# Fitting a helical minibinder to NUDT17

How can a small helical protein cover greasy side chains while also satisfying the exposed backbone groups and charges around them? That is the problem posed by this site on the Nudix hydrolase domain of human m7GpppN-mRNA hydrolase NUDT17.

Target sequence: GVDLGVAVILQSSDKTVLLTRRARTLSVSPNLWVPPGGHVELEEELLDGGLRELWEESGLHLPQGQFSWVPLGLWESAYPPRLSWGLPKYHHIVLYLLVISQESQQQLQARIQPNPNEVSALMWLTPDVAAAVAAAEDGTETPGLLP

Starting binder, 94 residues: SFWARLFRVLRRLFAGVKAENIPELRAEQAKVNARFKEAVEELEEEAAETGDPDDKEEVEDATIIAVTFMQVFLAFRYEFLKEKEEAEEKARNN

Here is the predicted structure of the unmutated complex.
Amino acid sequence: GVDLGVAVILQSSDKTVLLTRRARTLSVSPNLWVPPGGHVELEEELLDGGLRELWEESGLHLPQGQFSWVPLGLWESAYPPRLSWGLPKYHHIVLYLLVISQESQQQLQARIQPNPNEVSALMWLTPDVAAAVAAAEDGTETPGLLP
Amino acid sequence: SFWARLFRVLRRLFAGVKAENIPELRAEQAKVNARFKEAVEELEEEAAETGDPDDKEEVEDATIIAVTFMQVFLAFRYEFLKEKEEAEEKARNN
């Protein structure tokens, strides 16, 4: 069947984006830096699911009227990856939501209470740091995804 | 490594994105996703040919990180595009 996920690209008013590092104890993709996110629950709208995962992982509750949002992108994966190899054994879709807060990074960070069962660290990326990480991961540097 | 190859593709897809290119990138976002997905599929095939489960896991992990950064770059460009469209609207009304 098809598995549906949601991820929130939370952007502060001073133009930084929140990433979380998945806890070491998680069975899927431990230690990876990802946006807050998870499975969309039954009877749950996409934004509600994204905001719930943000709250569960970071403790952030975004007040109504103090953020805007748009669907940003979608990533689909399946195995086998091509129909010429056979019918897919699994199929995942992750919808990425851009959530733009009226609060600064400092204001948001002051309200973050990380959930250690879900995340081991949080960081805020600026455009310059994001570009630098991408350059380092380009294969001309030692692969080391964020400190 | 698979990480380096995917990030090289990602970097090339966004290397030509400048202020004057943002409307074209927005209009071609589906094409950008398709080209990146082709790169991922090639690496998945290579990992499957080795038969080594570590290679499969490496491609999966690398894909998650690269897609994350793709979305982060799109987020930063979304705001820049909005600002450019607003400036063009203001200039047109003057």

Every structure and binding outcome here is computed; nothing has been measured. Each trial modifies the best design so far and is compared with it. Substitutions are carried forward only where stated.

## The target's strands and their borders

Q: Does p.Lys37Asn/p.Ala75Asn make the design a weaker binder?

A: Yes, it is predicted to be far weaker. Originally, binder Lys37 lies against target Trp75 and hydrogen-bonds to the Glu76 backbone, while binder Ala75 meets target Leu98. Asparagine may be too short for the first role or too polar for the second, but the variant cannot be placed reliably enough to tell.

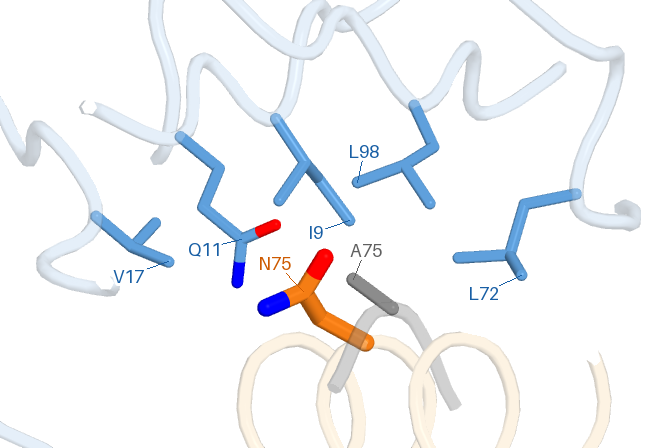
Binder p.Ala75Asn near target Leu72 and Leu98, with the old side chain gray, the new one orange and target residues blue. The close-ups each come from a single predicted structure, whose polar contacts are dashed; the description keeps to bonds found in a majority of the models.

Q: Does p.Phe69Leu/p.Glu79His favour or disfavour binding?

A: It strongly disfavours predicted binding. Binder Phe69 normally covers target Leu125, Ala130 and Val133, and binder Glu79 forms a salt bridge with target Lys15. Losing aromatic bulk or negative charge could matter, though the new contacts are too uncertain to interpret.

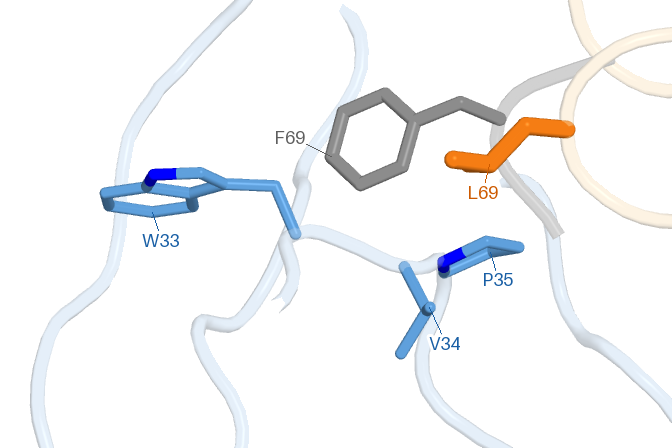
Binder p.Phe69Leu near target Trp33, Val34 and Pro35, with the old binder laid onto the new pose.

Q: How does p.Lys37His affect affinity?

A: There is no discernible predicted effect. Binder His37 rests against target Trp75 and Glu76 without lysine's backbone hydrogen bond. That bond may be dispensable, or offset by new contacts between binder Trp3 and target Glu141 and Thr142.

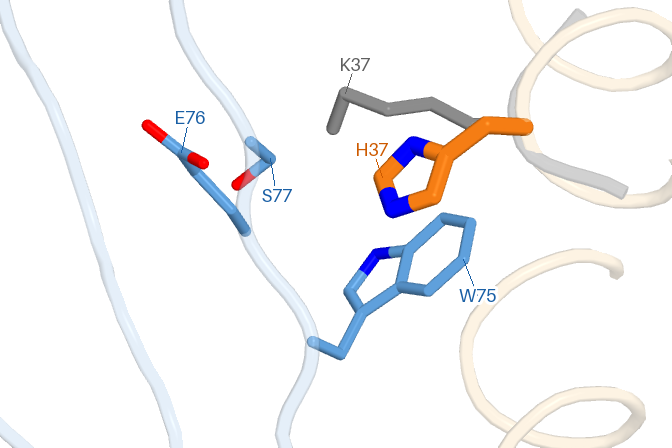
Binder p.Lys37His beside target Trp75, Glu76 and Ser77.

Q: Does p.Phe36Leu/p.Glu44Arg/p.Leu74Phe weaken binding?

A: Yes, modelled binding is weaker. Binder Leu36 still meets target Trp75, while position 44 trades contact with target Pro81 for a hydrogen bond to Ser77. Binder Phe74 only grazes target Leu72, which leucine sat against. The ring may fit poorly, but its effect is not isolated.

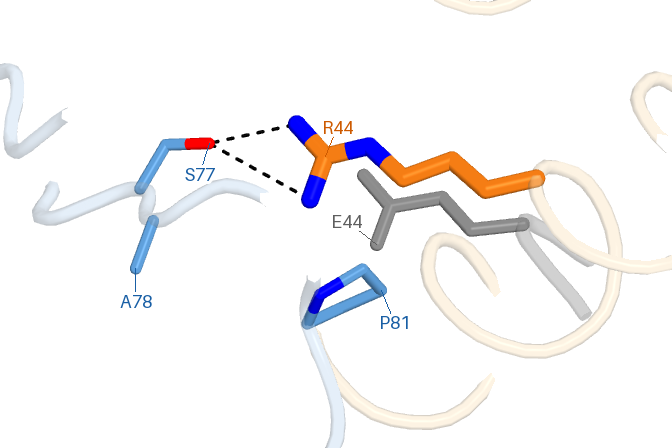
Binder p.Glu44Arg beside target Ser77, Ala78 and Pro81.

Q: Does p.Gln71Met/p.Val72Ile/p.Phe76Leu help or hinder binding?

A: It hinders predicted binding. Binder Met71 keeps target Tyr96 and adds Leu72 and Gly73, while binder position 72 switches from target Leu125 to Val17. Binder Leu76 retains target Pro127 but loses Val17 and Thr126, suggesting that it underfills the space the ring occupied.

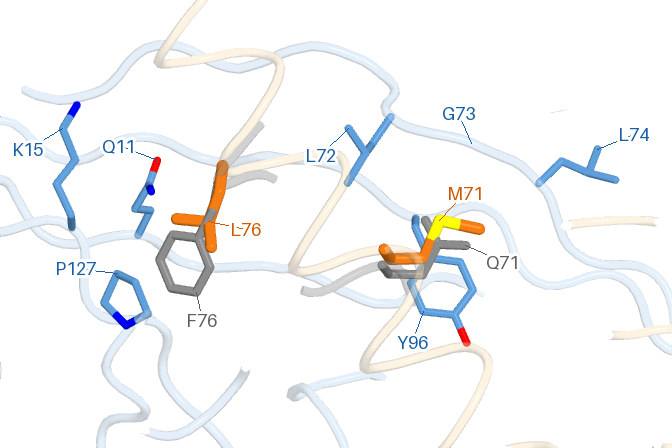
Binder p.Gln71Met/p.Phe76Leu with target Leu72, Gly73, Tyr96 and Pro127.

## Polar edges and the Trp75 surface

Q: What does p.Phe36Leu/p.Ile65Gln/p.Glu79Thr do to affinity?

A: Predicted affinity increases greatly, and all three substitutions are carried forward. Where binder Ile65 touched target Leu32, Gln65 lies against Trp33 and hydrogen-bonds to its backbone, which a hydrocarbon side chain cannot do. Binder Thr79 replaces the salt bridge to target Lys15 with a hydrogen bond to Gln11, and binder Leu36 stays on target Trp75. Better polar pairing is a plausible cause, though no single substitution can be credited.

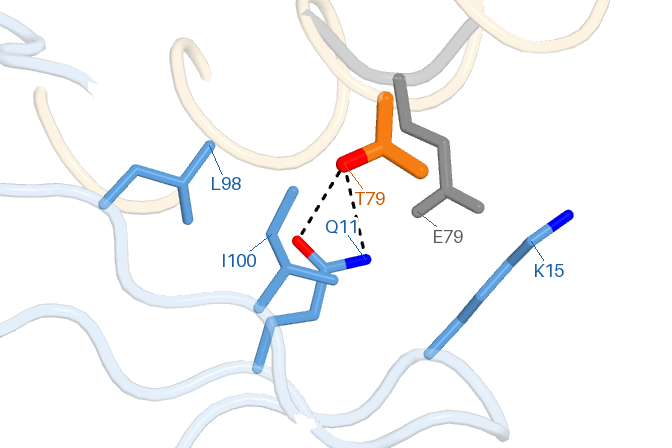
Binder p.Glu79Thr among target Gln11, Lys15, Leu98 and Ile100.

Q: Does p.Thr68Ile/p.Gln71Met make a weaker binder?

A: No, computed binding is essentially unchanged. Binder Ile68 keeps target Pro35 and exchanges Leu19 for Val34, while binder Met71 adds target Gly73 and Leu74. Lost hydrogen bonds from binder Gln29 and Asp61 may cancel any benefit.

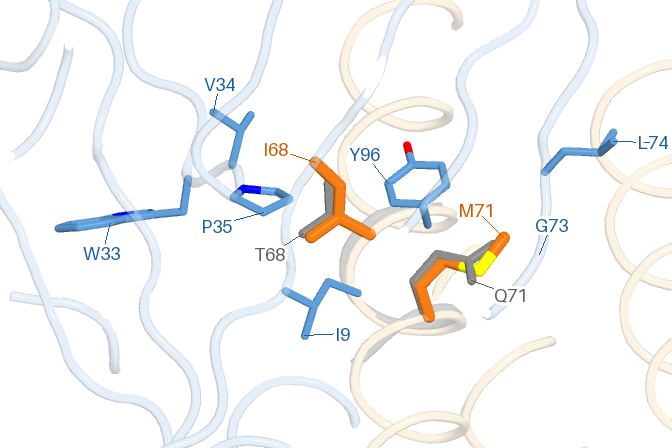
Binder p.Thr68Ile/p.Gln71Met with target Val34, Pro35, Leu74 and Tyr96.

Q: Is p.Lys37Arg/p.Glu41Asp favourable or unfavourable for binding?

A: Neither, according to the prediction. Binder Arg37 reproduces lysine's contacts with target Trp75 and the Glu76 backbone. Binder Glu41 scarcely reached target Arg82, whereas Asp41 forms a backbone hydrogen bond with it. Both substitutions preserve charge, which may explain the similar result.

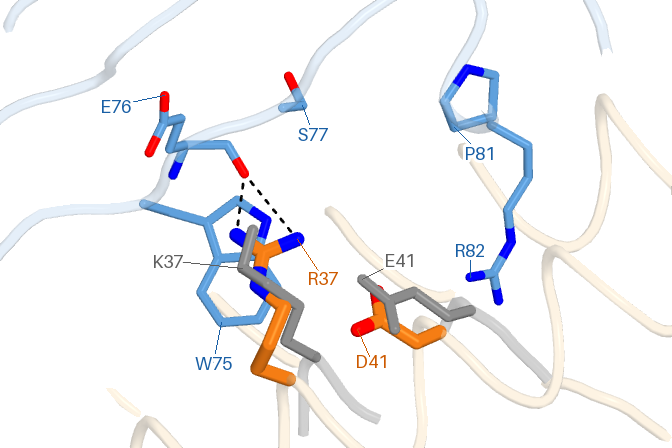
Binder p.Lys37Arg/p.Glu41Asp beside target Trp75, Glu76 and Arg82.

Q: How does affinity respond to p.Ala4His/p.Lys37Val/p.Phe76Leu?

A: Predicted affinity decreases sharply. Binder His4, like alanine, only brushes target Asp138. Binder Val37 loses hold of target Trp75 and Glu76, and binder Leu76 touches target Lys15 and Pro127 but gives up Val17 and Thr126. Reduced reach at 37 and reduced bulk at 76 could both contribute.

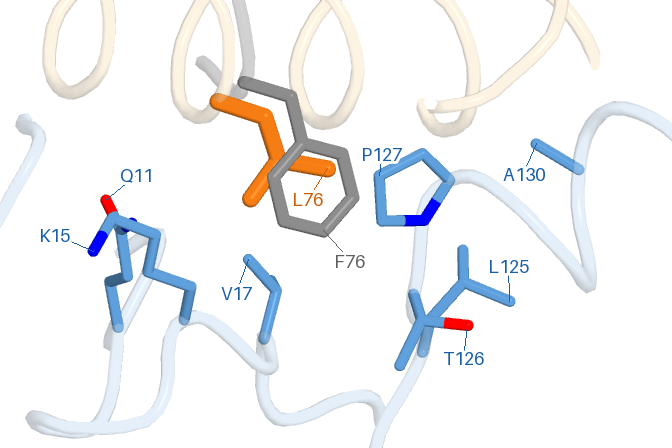
Binder p.Phe76Leu among target Lys15, Val17, Thr126 and Pro127.

Q: Does p.Val67Ile weaken binding?

A: No, modelled binding is slightly stronger, and the substitution is kept. Binder Ile67 contacts target Trp75 and Tyr96 just as valine did. Its extra carbon probably fills the space beside these rings a little better.

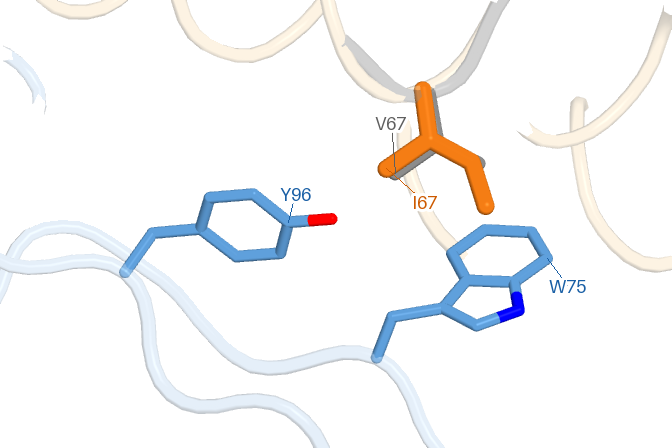
Binder p.Val67Ile against target Trp75 and Tyr96.

Q: Does p.Gln71Met/p.Phe80Asp favour or disfavour binding?

A: It slightly favours predicted binding, and both substitutions are kept. Binder Met71 retains target Tyr96 and trades Ile9 for Leu72, Gly73 and Leu74. Binder Phe80 had no lasting partner, but Asp80 forms a salt bridge with target Lys15. Since earlier trials containing Met71 show no gain, the charge pair may be what helps, although it is not tested alone.

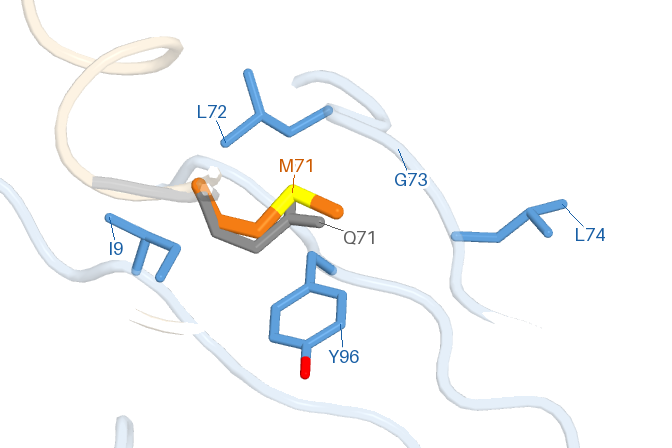
Binder p.Gln71Met among target Ile9, Leu72, Gly73, Leu74 and Tyr96.

## The target helix and the neighbouring Val17 patch

Q: What is the effect of p.Lys56Phe/p.Phe69Met/p.Phe73Val on affinity?

A: Computed affinity stays about level. Binder Phe56 reaches target Tyr79, where lysine had no stable contact. Binder Met69 keeps target Leu125 and Val133 and adds Ala130, but the small Val73 largely withdraws from the target helix. These gains and losses may balance.

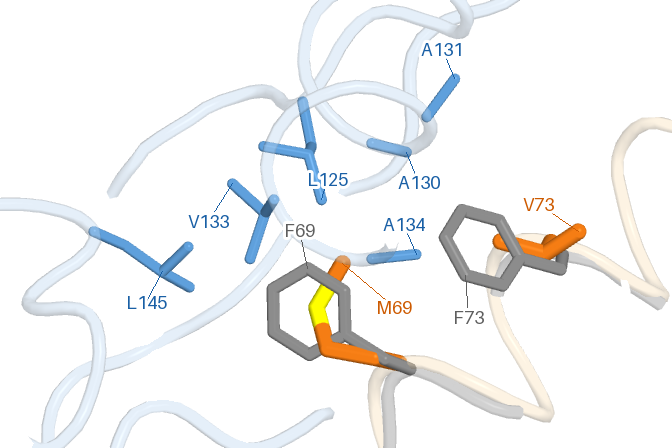
Binder p.Phe69Met/p.Phe73Val facing target Leu125, Ala130, Val133 and Ala134.

Q: Is the binder weaker with p.Arg26Leu/p.Val72Ile/p.Tyr78Met?

A: No, predicted binding is about the same. Binder Leu26 cannot make arginine's hydrogen bonds to the target backbone at Pro71 and Leu72. Binder Ile72 extends beyond target Leu125 to Val17 and Leu19, perhaps compensating. Binder Met78 keeps target Leu98 and swaps Val70 for Leu72.

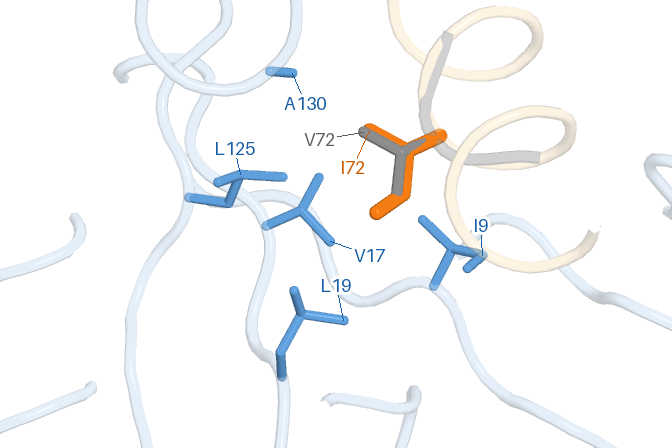
Binder p.Val72Ile among target Val17, Leu19 and Leu125.

Q: Does p.Ala4Arg/p.Phe76Ala help or hinder binding?

A: It severely hinders modelled binding. Binder Arg4 finds no steady partner where alanine skimmed target Glu137 to Gly139. Binder Ala76 keeps only target Pro127, abandoning Gln11, Val17 and Thr126, and the binder shifts position. Every trial that shrinks Phe76 fares worse, suggesting an anchoring role, though each includes other substitutions.

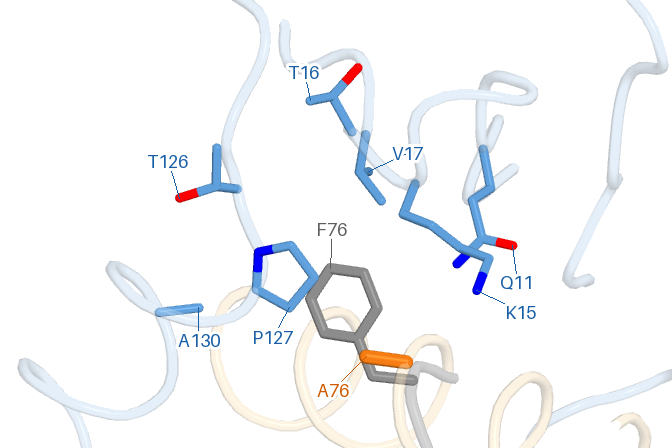
Binder p.Phe76Ala among target Gln11, Val17, Thr126 and Pro127.

Q: How does p.Arg8Met/p.Arg11Trp affect affinity?

A: Predicted affinity increases slightly, and both substitutions are carried forward. Binder Met8 contacts target Asp138, whereas arginine had no consistent partner. Binder Trp11 keeps target Ala134 but loses Ala135. Large nonpolar side chains may cover this helix better, though the contacts do not clearly explain the gain.

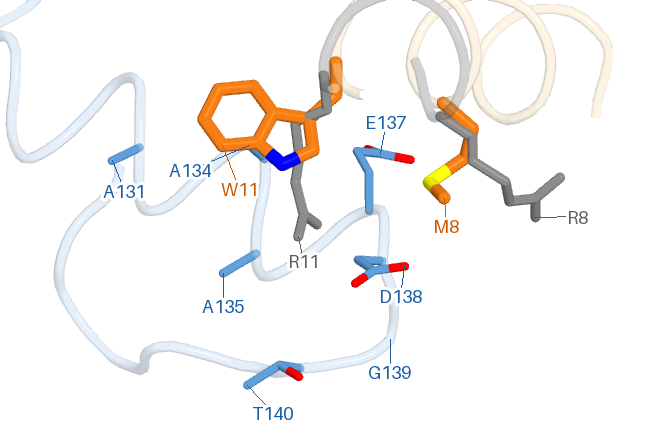
Binder p.Arg8Met/p.Arg11Trp beside target Ala134, Ala135 and Asp138.

Q: Does p.Thr68Ile/p.Met70Lys/p.Val72Ile make a weaker binder?

A: Yes, it is expected to be far weaker. Binder Ile68 again trades target Leu19 for Val34, and binder Ile72 adds target Ile9, Val17 and Leu19. Binder position 70 leaves target Trp75 for a salt bridge with Glu137, and the whole binder moves, losing its Arg26 hydrogen bonds. Both isoleucines appear in earlier neutral trials, so a charge in methionine's nonpolar seat is the likeliest cause, though unproven.

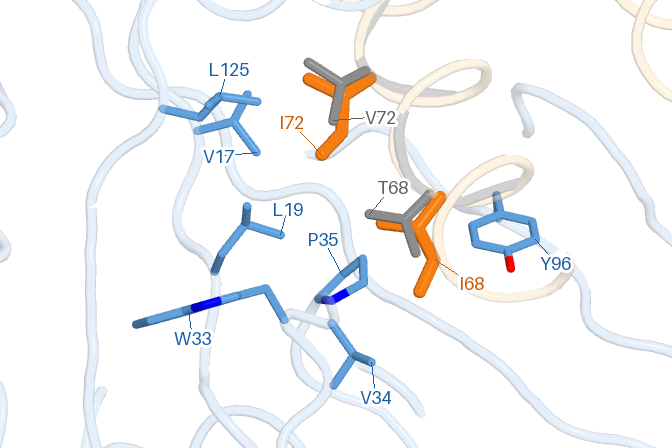
Binder p.Thr68Ile/p.Val72Ile with target Val17, Leu19, Val34, Pro35 and Leu125.

## The whole interface

The best design overall carries p.Arg8Met/p.Arg11Trp/p.Phe36Leu/p.Ile65Gln/p.Val67Ile/p.Gln71Met/p.Glu79Thr/p.Phe80Asp. Its interface is confidently modelled, and it is predicted to bind far better than the starting binder.

Final sequence: SFWARLFMVLWRLFAGVKAENIPELRAEQAKVNARLKEAVEELEEEAAETGDPDDKEEVEDATIQAITFMMVFLAFRYTDLKEKEEAEEKARNN

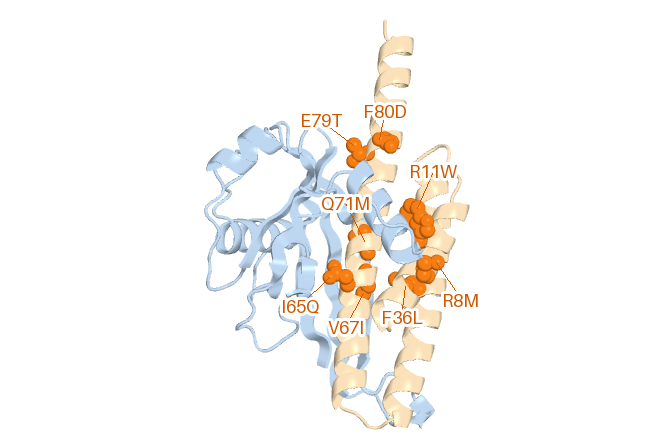
The final complex, with the target pale blue, the binder pale orange and side chains that differ from the start as orange spheres.

The predictions favour a largely nonpolar face on the binder's third helix. Binder Ile67, Met70 and Met71 cover the region around target Trp75 and Tyr96, supported by Leu36 and Val40 from the binder's second helix. Binder position 69 suits phenylalanine or, in one combination, methionine against target Leu125 and Val133. Binder position 76 appears to need a full aromatic ring against target Val17, Thr126 and Pro127.

Around this core, the predictions favour matched polar groups: binder Gln65 for the target Trp33 backbone, Thr79 for target Gln11, and Asp80 for target Lys15. Binder position 37 accepts lysine, arginine or histidine, all able to reach target Trp75. Binder Met8 and Trp11 together add a small predicted gain along the target helix.

The changes to avoid, all inferred from combined substitutions, are shrinking binder Phe76, shortening position 37 to valine or asparagine, and putting lysine at 70 or asparagine at 75 into the binder's nonpolar face.